# Side-chain changes in a minibinder against a Bacteroides transposase/invertase (TIGR01784 family)

Target, Bacteroides transposase/invertase, possibly one domain of it: MTKVEKEAYYRHLDNIVILRDNINTERAEGRAEGRAEGRAEGEKLKQTEIARNMKNMGMDVGTIAAITGMTEEEINKI

Starting binder, a minibinder: MSAEEQLEYALEQVNIVVRALARYARSKPDNSDDDIDLYVRIIRANADSGAKDIDDPEDRRAVRDEATEGAESLVRAIRSR

Every structure, contact and binding effect described here is computed, not measured, and any of them could be mistaken.

## p.Arg19Pro

The starting design is the current lead. In the middle of the binder's helix 1, a long, charged arginine becomes proline. What happens to predicted binding?

Result: Predicted binding is reduced, so the lead keeps Arg19. Arg19 has no steady contact with the target, whereas Pro19 touches target Val17 and Arg20. Elsewhere, binder Asn15 gains a hydrogen bond to target Arg20, and binder Arg26 reaches target Tyr10 and Leu13. These gains do not explain the loss. A likely reason is that proline fits poorly inside a helix, and the modelled pose does shift.

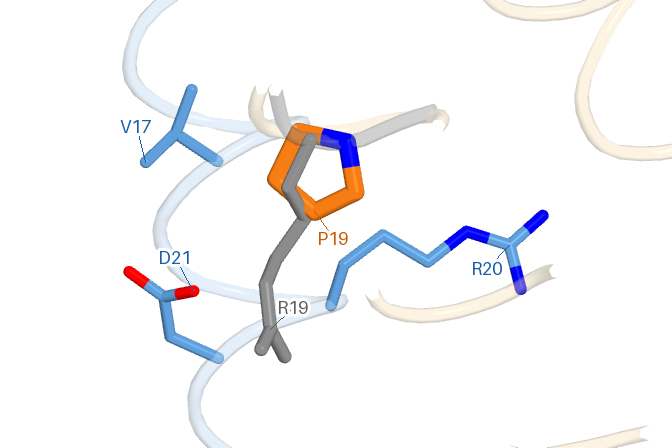
Close-up of p.Arg19Pro, with the old side chain gray, the new one orange and target residues Val17, Arg20 and Asp21 blue. These views use one predicted model apiece and draw its polar contacts as dashes; the text counts only contacts that most of the models share.

## p.Ala45Val

On helix 2 of the binder, alanine gives way to the larger, still nonpolar valine. Does the added bulk help or hurt?

Result: Predicted binding is improved, and Val45 is carried forward in the new lead. Ala45 rests only against target Met57; Val45 keeps that contact and adds target Asn53. Next to it, binder Asn46 also gains contact with target Ile50 and Asn53 as the pose shifts. The extra nonpolar surface probably fills space that alanine leaves open.

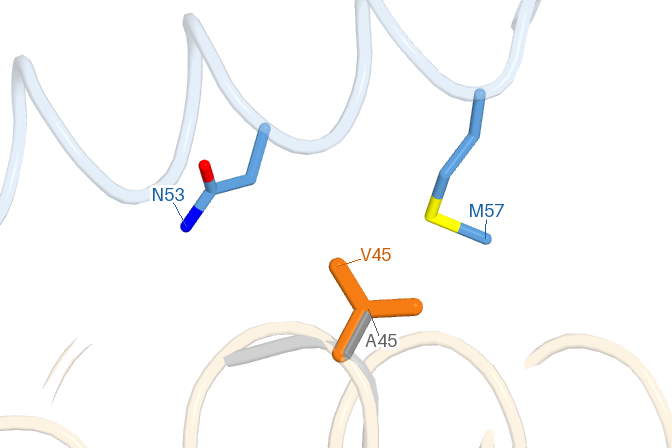
Close-up of p.Ala45Val, with target residues Asn53 and Met57 drawn.

## p.Glu12His + p.Asp37Tyr + p.Val40Tyr

This step swaps an acid for histidine on helix 1 and places two tyrosines on helix 2. How does the trio compare with the current lead?

Result: Predicted binding is essentially unchanged, and none of the three is kept. Glu12 lies against target Lys46; His12 stays there and adds a hydrogen bond. Positions 37 and 40 have no steady target contact before or after. Meanwhile, binder Asn15 leaves target Arg20, and two salt bridges disappear: binder Arg19 with target Asp21, and binder Glu66 with target Arg20. The new hydrogen bond may be offset by these losses, but the changes cannot be separated.

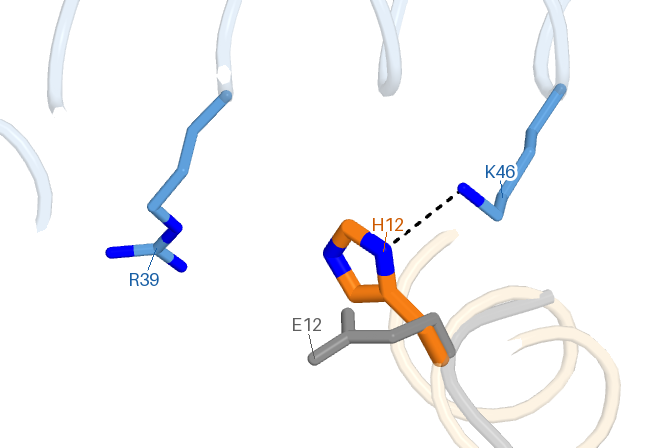
Close-up of p.Glu12His, with target residues Arg39 and Lys46 drawn.

## p.Val17Trp + p.Glu66Trp + p.Arg79Val

Two tryptophans enter, one on helix 1 and one on helix 3, while helix 3 also trades an arginine for valine. Can the binder accommodate them?

Result: The predicted effect is strongly negative, and the lead stands. In the lead, Val17 sits against target Ile50, Glu66 forms a salt bridge with target Arg20, and Arg79 has no steady contact. The variant has no reliable modelled pose, so its new contacts cannot be read. Tryptophan is much bulkier than valine and may not fit beside Ile50, though the step does not show which change does the harm.

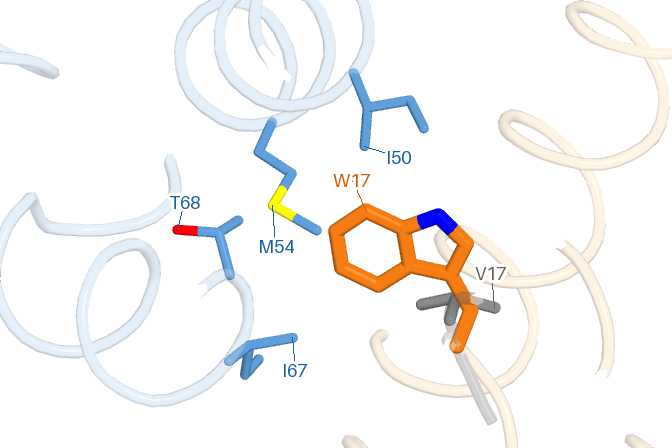
Close-up of p.Val17Trp, with target residues Ile50, Met54, Ile67 and Thr68 drawn.

## p.Glu12Asp + p.Gln13Val + p.Ala77Ser

On helix 1, one acid replaces another and a polar glutamine becomes nonpolar valine; on helix 3, alanine becomes serine. Which way does predicted affinity move?

Result: Predicted affinity rises, and all three changes join Val45 in the new lead. Glu12 only packs against target Lys46, while Asp12 also forms a salt bridge with it. Gln13 touches target Ile50; Val13 touches both Ile50 and Lys46. Ser77 gives up alanine's contact with target Leu13, and binder Arg19 loses its salt bridge with target Asp21, but binder Tyr9 gains contact with target Glu49. A nonpolar side chain plausibly suits Ile50 better than glutamine does, yet the gain belongs to the set.

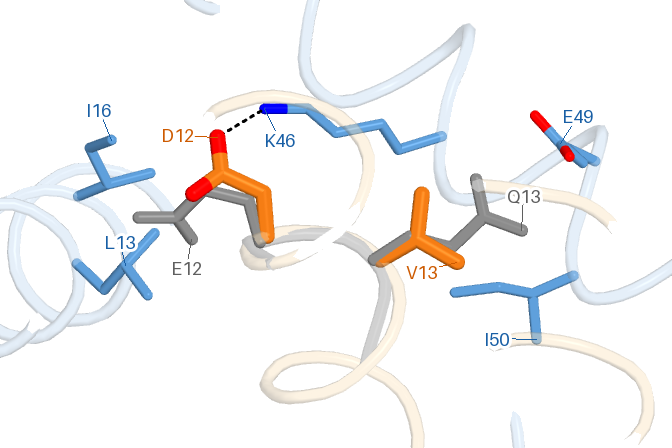
Close-up of p.Glu12Asp and p.Gln13Val, with target residues Leu13, Ile16, Lys46, Glu49 and Ile50 drawn.

## p.Asp30Ser

In a binder loop, a charged aspartate becomes a small, neutral serine. Does the loss of charge matter?

Result: Predicted binding is about the same, and the lead keeps Asp30. Neither side chain has a steady contact with the target, although the pose shifts somewhat. With no partner nearby, the charge probably has little to do at this interface.

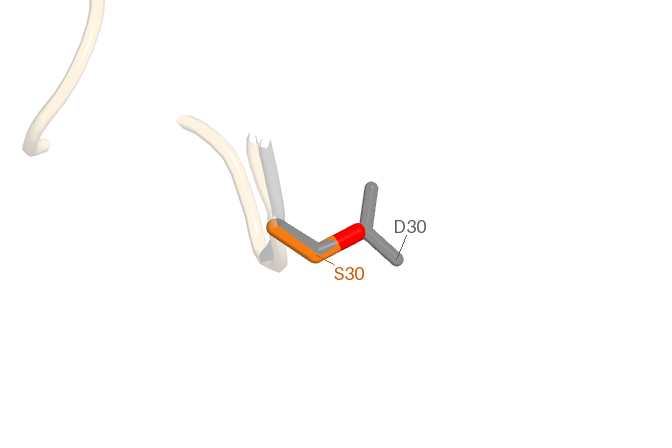
Close-up of p.Asp30Ser, with no target residue close enough to be drawn.

## p.Ile16Thr + p.Ala20Val + p.Glu69Ser

Helix 1 receives a more polar side chain at 16 and a larger one at 20, while helix 3 exchanges glutamate for serine. What is the combined effect?

Result: Predicted affinity falls, so the lead is retained. Ile16 spans target Lys46 and Ile50, but Thr16 keeps only Ile50. Ala20 rests on target Ile67, which Val20 merely grazes. Ser69 lightly meets target Tyr9, where Glu69 has no steady contact. Binder Val13 also loses Ile50, and binder Lys52 loses its salt bridge with target Glu49. Threonine's smaller nonpolar surface may contribute, but the three changes are not isolated.

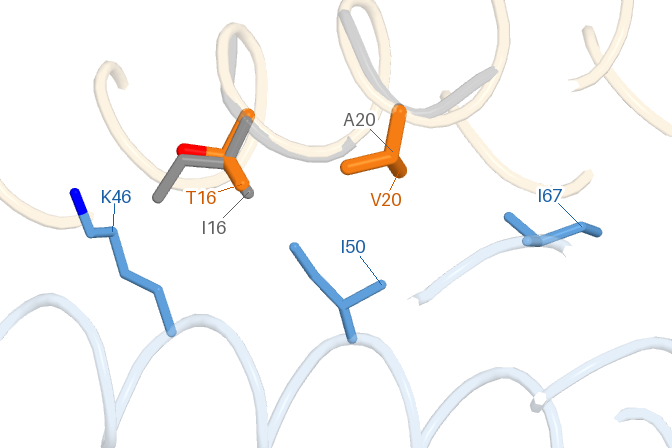
Close-up of p.Ile16Thr and p.Ala20Val, with target residues Lys46, Ile50 and Ile67 drawn.

## p.Val13Tyr + p.Tyr24Trp + p.Ile42Met

Three contact positions change together: 13 and 24 on helix 1, and 42 on helix 2. All the new side chains are large. Do they still fit the target?

Result: Predicted binding is sharply reduced, and the lead does not change. There, Val13 meets target Lys46 and Ile50, Tyr24 meets Ala66 and Ile67, and Ile42 meets Met54, Met57 and Met59. The variant yields no trustworthy pose, so the fate of these contacts is unknown. Tyrosine's extra bulk at 13 may be hard to place, but any of the three changes could be responsible.

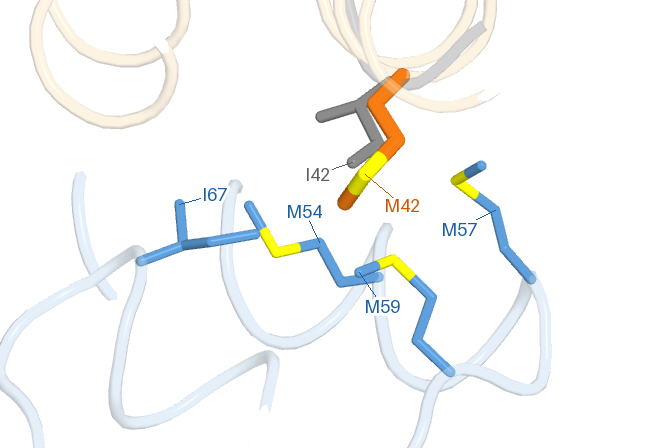
Close-up of p.Ile42Met, with target residues Met54, Met57, Met59 and Ile67 drawn.

## p.Glu4Val + p.Val17Asp + p.Ile42Phe

Here helix 1 loses a charge at 4 and gains one at 17, while helix 2 takes an aromatic ring at 42. How does this set fare?

Result: The predicted effect is again strongly negative, and nothing is carried forward. In the lead, Glu4 has no steady target contact, Val17 lies on target Ile50, and Ile42 covers Met54, Met57 and Met59. No dependable pose emerges for the variant. Placing a charged aspartate against nonpolar Ile50 is a plausible cost, although phenylalanine at 42 could also contribute.

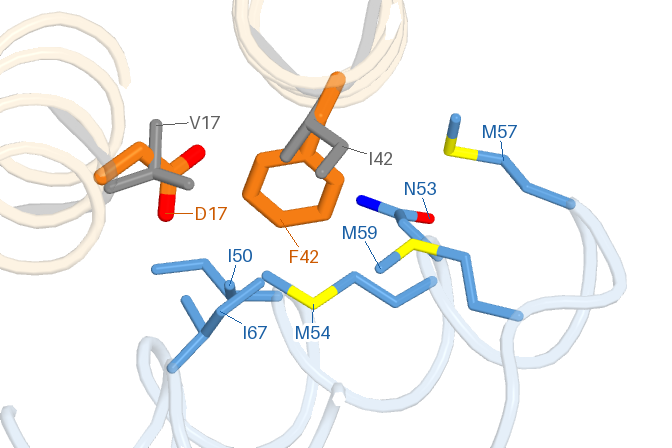
Close-up of p.Ile42Phe and p.Val17Asp, with target residues Ile50, Asn53, Met54, Met57, Met59 and Ile67 drawn.

## p.Val13Tyr + p.Tyr24Val + p.Glu69Asp

On helix 1, tyrosine enters at 13 and leaves at 24; on helix 3, one acid replaces another at 69. Is the exchange neutral?

Result: No: predicted affinity falls steeply, and the lead remains in place. Its Val13 touches target Lys46 and Ile50, its Tyr24 touches Ala66 and Ile67, and its Glu69 has no steady contact. The variant's pose is too uncertain to compare. Valine is smaller than tyrosine and may cover less of the target at 24, while Tyr13 may be too large; the step cannot choose between them.

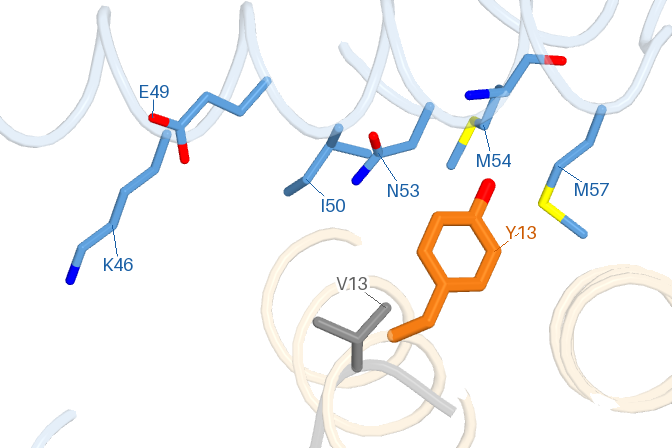
Close-up of p.Val13Tyr, with target residues Lys46, Glu49, Ile50, Asn53, Met54 and Met57 drawn.

## p.Leu21Met

On helix 1, branched leucine becomes unbranched methionine, another nonpolar side chain. Are the two interchangeable?

Result: Predicted binding is reduced, and Leu21 stays in the lead. Both side chains rest on target Ile67, so the direct contact survives. As the pose shifts, however, binder Leu38 loses target Met59. The different shape of methionine may disturb the packing, but the contacts give only a partial explanation.

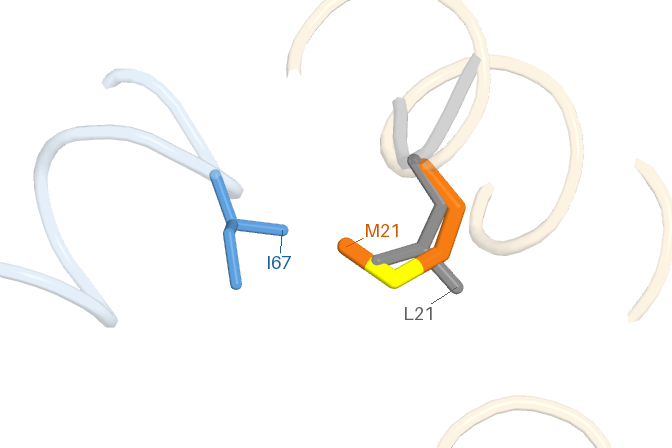
Close-up of p.Leu21Met, with target residue Ile67 drawn.

## p.Glu4Ile + p.Ala20Phe + p.Val45Leu

Nonpolar side chains replace an acid at 4, a small alanine at 20 and a valine at 45. Does more nonpolar surface mean better binding?

Result: Predicted binding is roughly unchanged, so the lead keeps its own residues. Ala20 touches only target Ile67; Phe20 touches Gln47, Ile50, Ile67 and Thr68. Leu45 retains valine's contacts with target Asn53 and Met57, and position 4 has no steady contact either way. Against the gain at 20, target Glu49 loses a hydrogen bond from binder Ser49 and a salt bridge from binder Lys52. The new packing may simply be paid for by those polar losses.

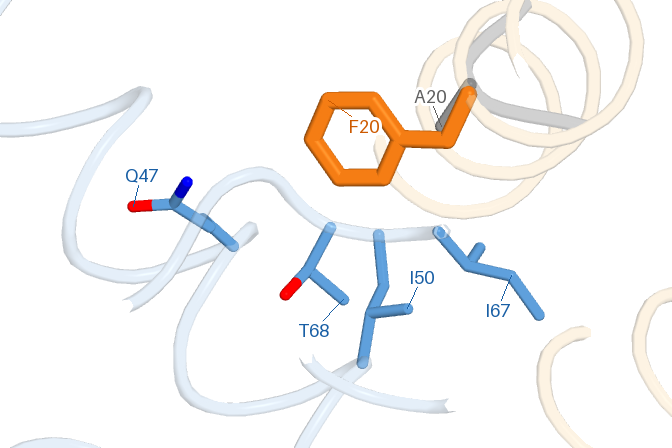
Close-up of p.Ala20Phe, with target residues Gln47, Ile50, Ile67 and Thr68 drawn.

## p.Glu4Trp

Near the start of helix 1, glutamate becomes tryptophan, the largest side chain. Does it find something to hold?

Result: It does not, and predicted binding stays level; the lead keeps Glu4. Neither residue makes steady contact with the target. In the shifted pose, the side chain of binder Arg23 gains a hydrogen bond to the backbone of target Ile67, without a clear predicted benefit. Bulk at position 4 probably lies too far from the target to matter.

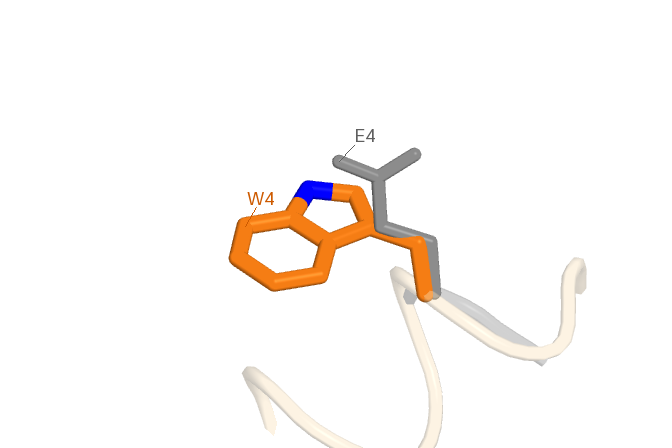
Close-up of p.Glu4Trp, with no target residue close enough to be drawn.

## p.Tyr9His + p.Ile42Phe + p.Glu66Tyr

This step changes the aromatic residue at 9 on helix 1, adds a ring at 42 on helix 2, and puts tyrosine at 66 on helix 3. What is the net effect?

Result: Predicted binding is much reduced, and the lead is unaltered. Tyr9 packs on target Leu45, Lys46 and Glu49 and hydrogen-bonds to Glu49; His9 keeps the bond but packs only on Lys46. Phe42 retains target Met54 and Met57 but loses Met59. Tyr66 gains packing on target Asn15, Ile16 and Leu19, plus a side-chain hydrogen bond to the backbone of Asn15. Elsewhere, binder Val45 leaves target Asn53, and binder Ser49 and Lys52 lose their polar links to Glu49. The smaller histidine may cover less surface, but no single change can be blamed.

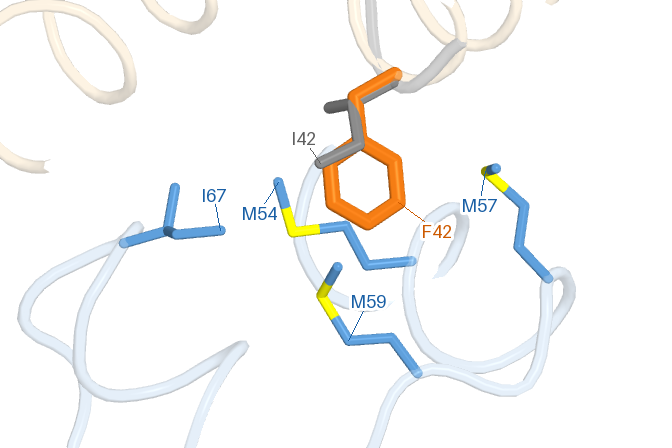
Close-up of p.Ile42Phe, with target residues Met54, Met57, Met59 and Ile67 drawn.

## p.Ile42Met + p.Glu58Gln + p.Glu66Tyr

Methionine enters helix 2 at 42, and helix 3 loses two negative charges, at 58 and 66. Does predicted affinity rise or fall?

Result: It falls, and the lead holds. Met42 keeps all of isoleucine's contacts, with target Met54, Met57 and Met59, and adds Ile67. Gln58 just reaches target Met1, and Tyr66 packs on target Ile16 and Val17; the glutamates they replace have no steady contact. The one listed loss is binder Leu38 leaving target Met59. The contacts do not account well for the result, a reminder that added contacts need not add affinity.

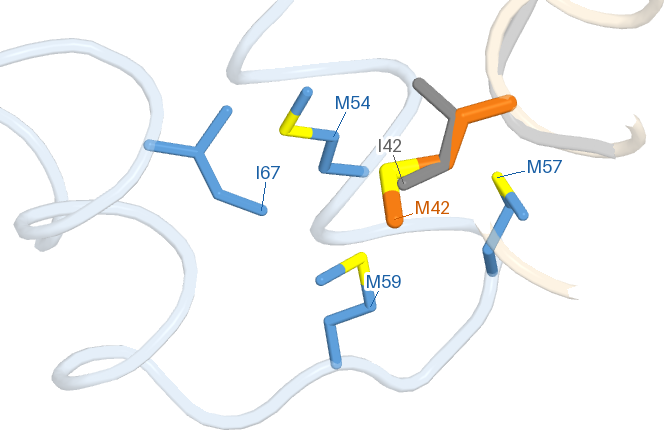
Close-up of p.Ile42Met, with target residues Met54, Met57, Met59 and Ile67 drawn.

## p.Val18Thr

On helix 1, nonpolar valine becomes threonine, similar in size but more polar. Is the difference felt?

Result: The predicted effect is negligible, and Val18 remains. Neither side chain has a steady target contact, despite a shift in the pose. Polarity probably matters little here because the side chain does not meet the target.

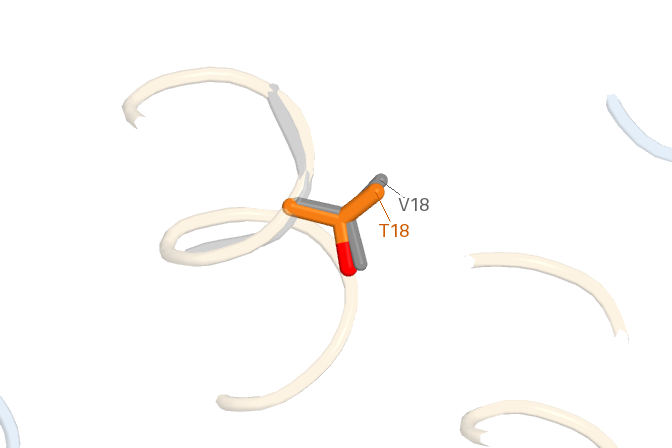
Close-up of p.Val18Thr, with no target residue close enough to be drawn.

## p.Tyr24Trp + p.Gly50Trp + p.Ala62Ile

Tryptophan replaces tyrosine on helix 1 and glycine on helix 2, and isoleucine replaces alanine on helix 3. Can the interface absorb the added size?

Result: Predicted affinity drops sharply, and the lead is kept. Trp24 preserves tyrosine's contacts with target Ala66 and Ile67. Gly50 offers a backbone hydrogen bond to target Glu49, whereas Trp50 packs on that residue instead. Ile62 gains target Tyr9, and binder Glu69 gains a hydrogen bond to target Tyr10. Yet binder Tyr9 loses both its packing and its hydrogen bond with Glu49, and binder Ser49 loses its bond there too. Trp50's bulk may disrupt this polar cluster, though the changes were not tested apart.

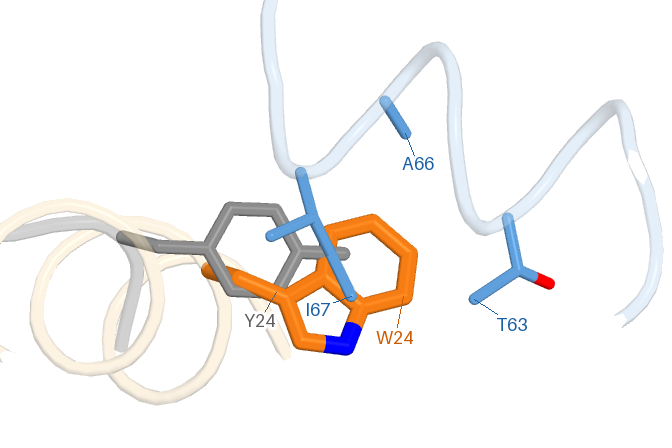
Close-up of p.Tyr24Trp, with target residues Thr63, Ala66 and Ile67 drawn.

## p.Asn15Asp + p.Asp34Ala + p.Glu66Arg

One negative charge appears on helix 1, another vanishes from helix 2, and a third is reversed on helix 3. Does the new charge pattern register?

Result: Predicted binding is about equal to the lead's, so none of these changes is adopted. All three positions lack steady target contact before and after, although the pose shifts. Without close partners, the altered charges probably have little influence.

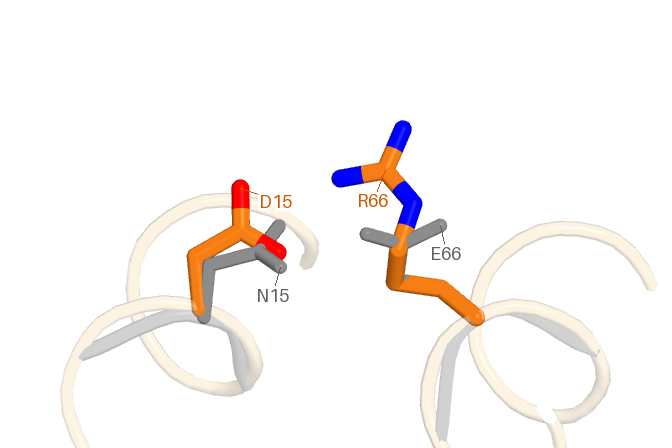
Close-up of p.Asn15Asp and p.Glu66Arg, with no target residue close enough to be drawn.

## p.Val13Asn + p.Leu38Trp + p.Arg41Asn

Helix 1 becomes more polar at 13, while helix 2 gains a large ring at 38 and loses a charge at 41. What follows?

Result: Predicted binding is heavily reduced, and the lead survives. In it, Val13 packs on target Lys46 and Ile50, Leu38 on Met59, and Arg41 on Met57. The variant has no pose firm enough to interpret. Polar asparagine is probably a poorer match for Ile50 than valine, but the other two changes may matter as much.

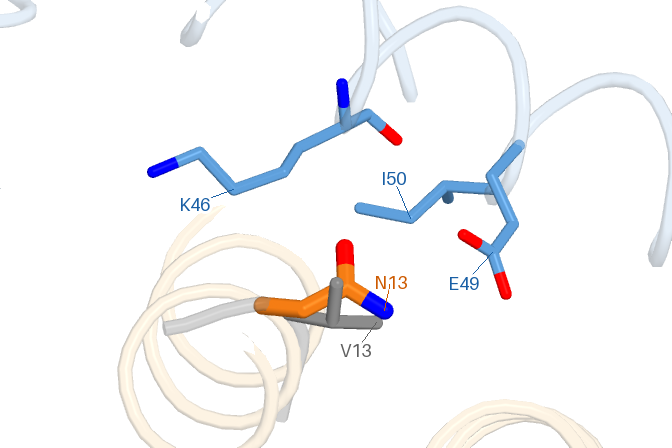
Close-up of p.Val13Asn, with target residues Lys46, Glu49 and Ile50 drawn.

## The final design

The best design overall carries p.Glu12Asp + p.Gln13Val + p.Ala45Val + p.Ala77Ser, and its predicted binding is far better than the starting design's.

Final binder: MSAEEQLEYALDVVNIVVRALARYARSKPDNSDDDIDLYVRIIRVNADSGAKDIDDPEDRRAVRDEATEGAESLVRSIRSR

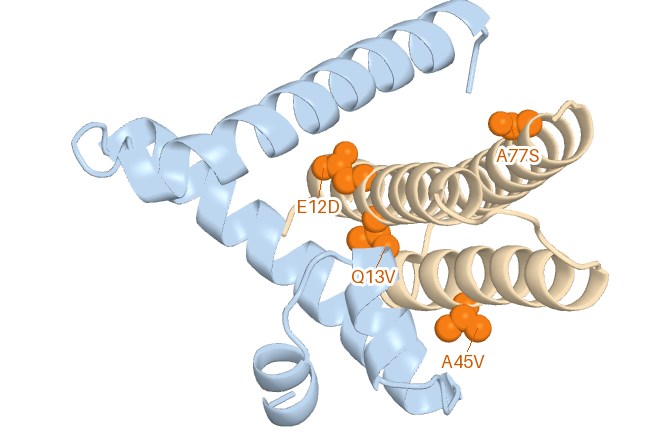
The whole final complex, with the target pale blue, the binder pale orange and the side chains that differ from the start shown as orange spheres.

## What this target wants from a binder

The predictions favor two binder helices that join nonpolar packing to a few well-placed polar contacts.

On helix 1, Val13, Ile16 and Val17 meet target Ile50, while Ala20, Leu21 and Tyr24 meet target Ile67. Compact nonpolar side chains look best at 13 and 17: tyrosine or asparagine at 13, and tryptophan or aspartate at 17, appear only in sets that fare much worse. Leucine at 21 has firmer support, since methionine alone reduces predicted binding. Position 20 is less clear, because phenylalanine is tolerated within a set.

On helix 2, Leu38, Ile42 and Val45 cover target Met57, Met59 and their neighbors. Valine at 45 is favored over alanine by a change tested alone, and leucine seems tolerated there. Isoleucine at 42 is the safer choice, as every set with methionine or phenylalanine does worse.

The polar contacts center on target Lys46 and Glu49. An acid at 12 suits Lys46, though histidine holds its own within a set. Tyr9, Ser49, the backbone of Gly50 and Lys52 all engage Glu49, and several poor sets lose some of these links.

What to avoid is proline at 19, which does harm by itself, and, more tentatively, bulky or charged side chains packed against Ile50 and tryptophan at 50. Positions 4, 18 and 30 make no steady contact, and changing them alone brings no predicted gain; effort is better spent where the binder meets the target.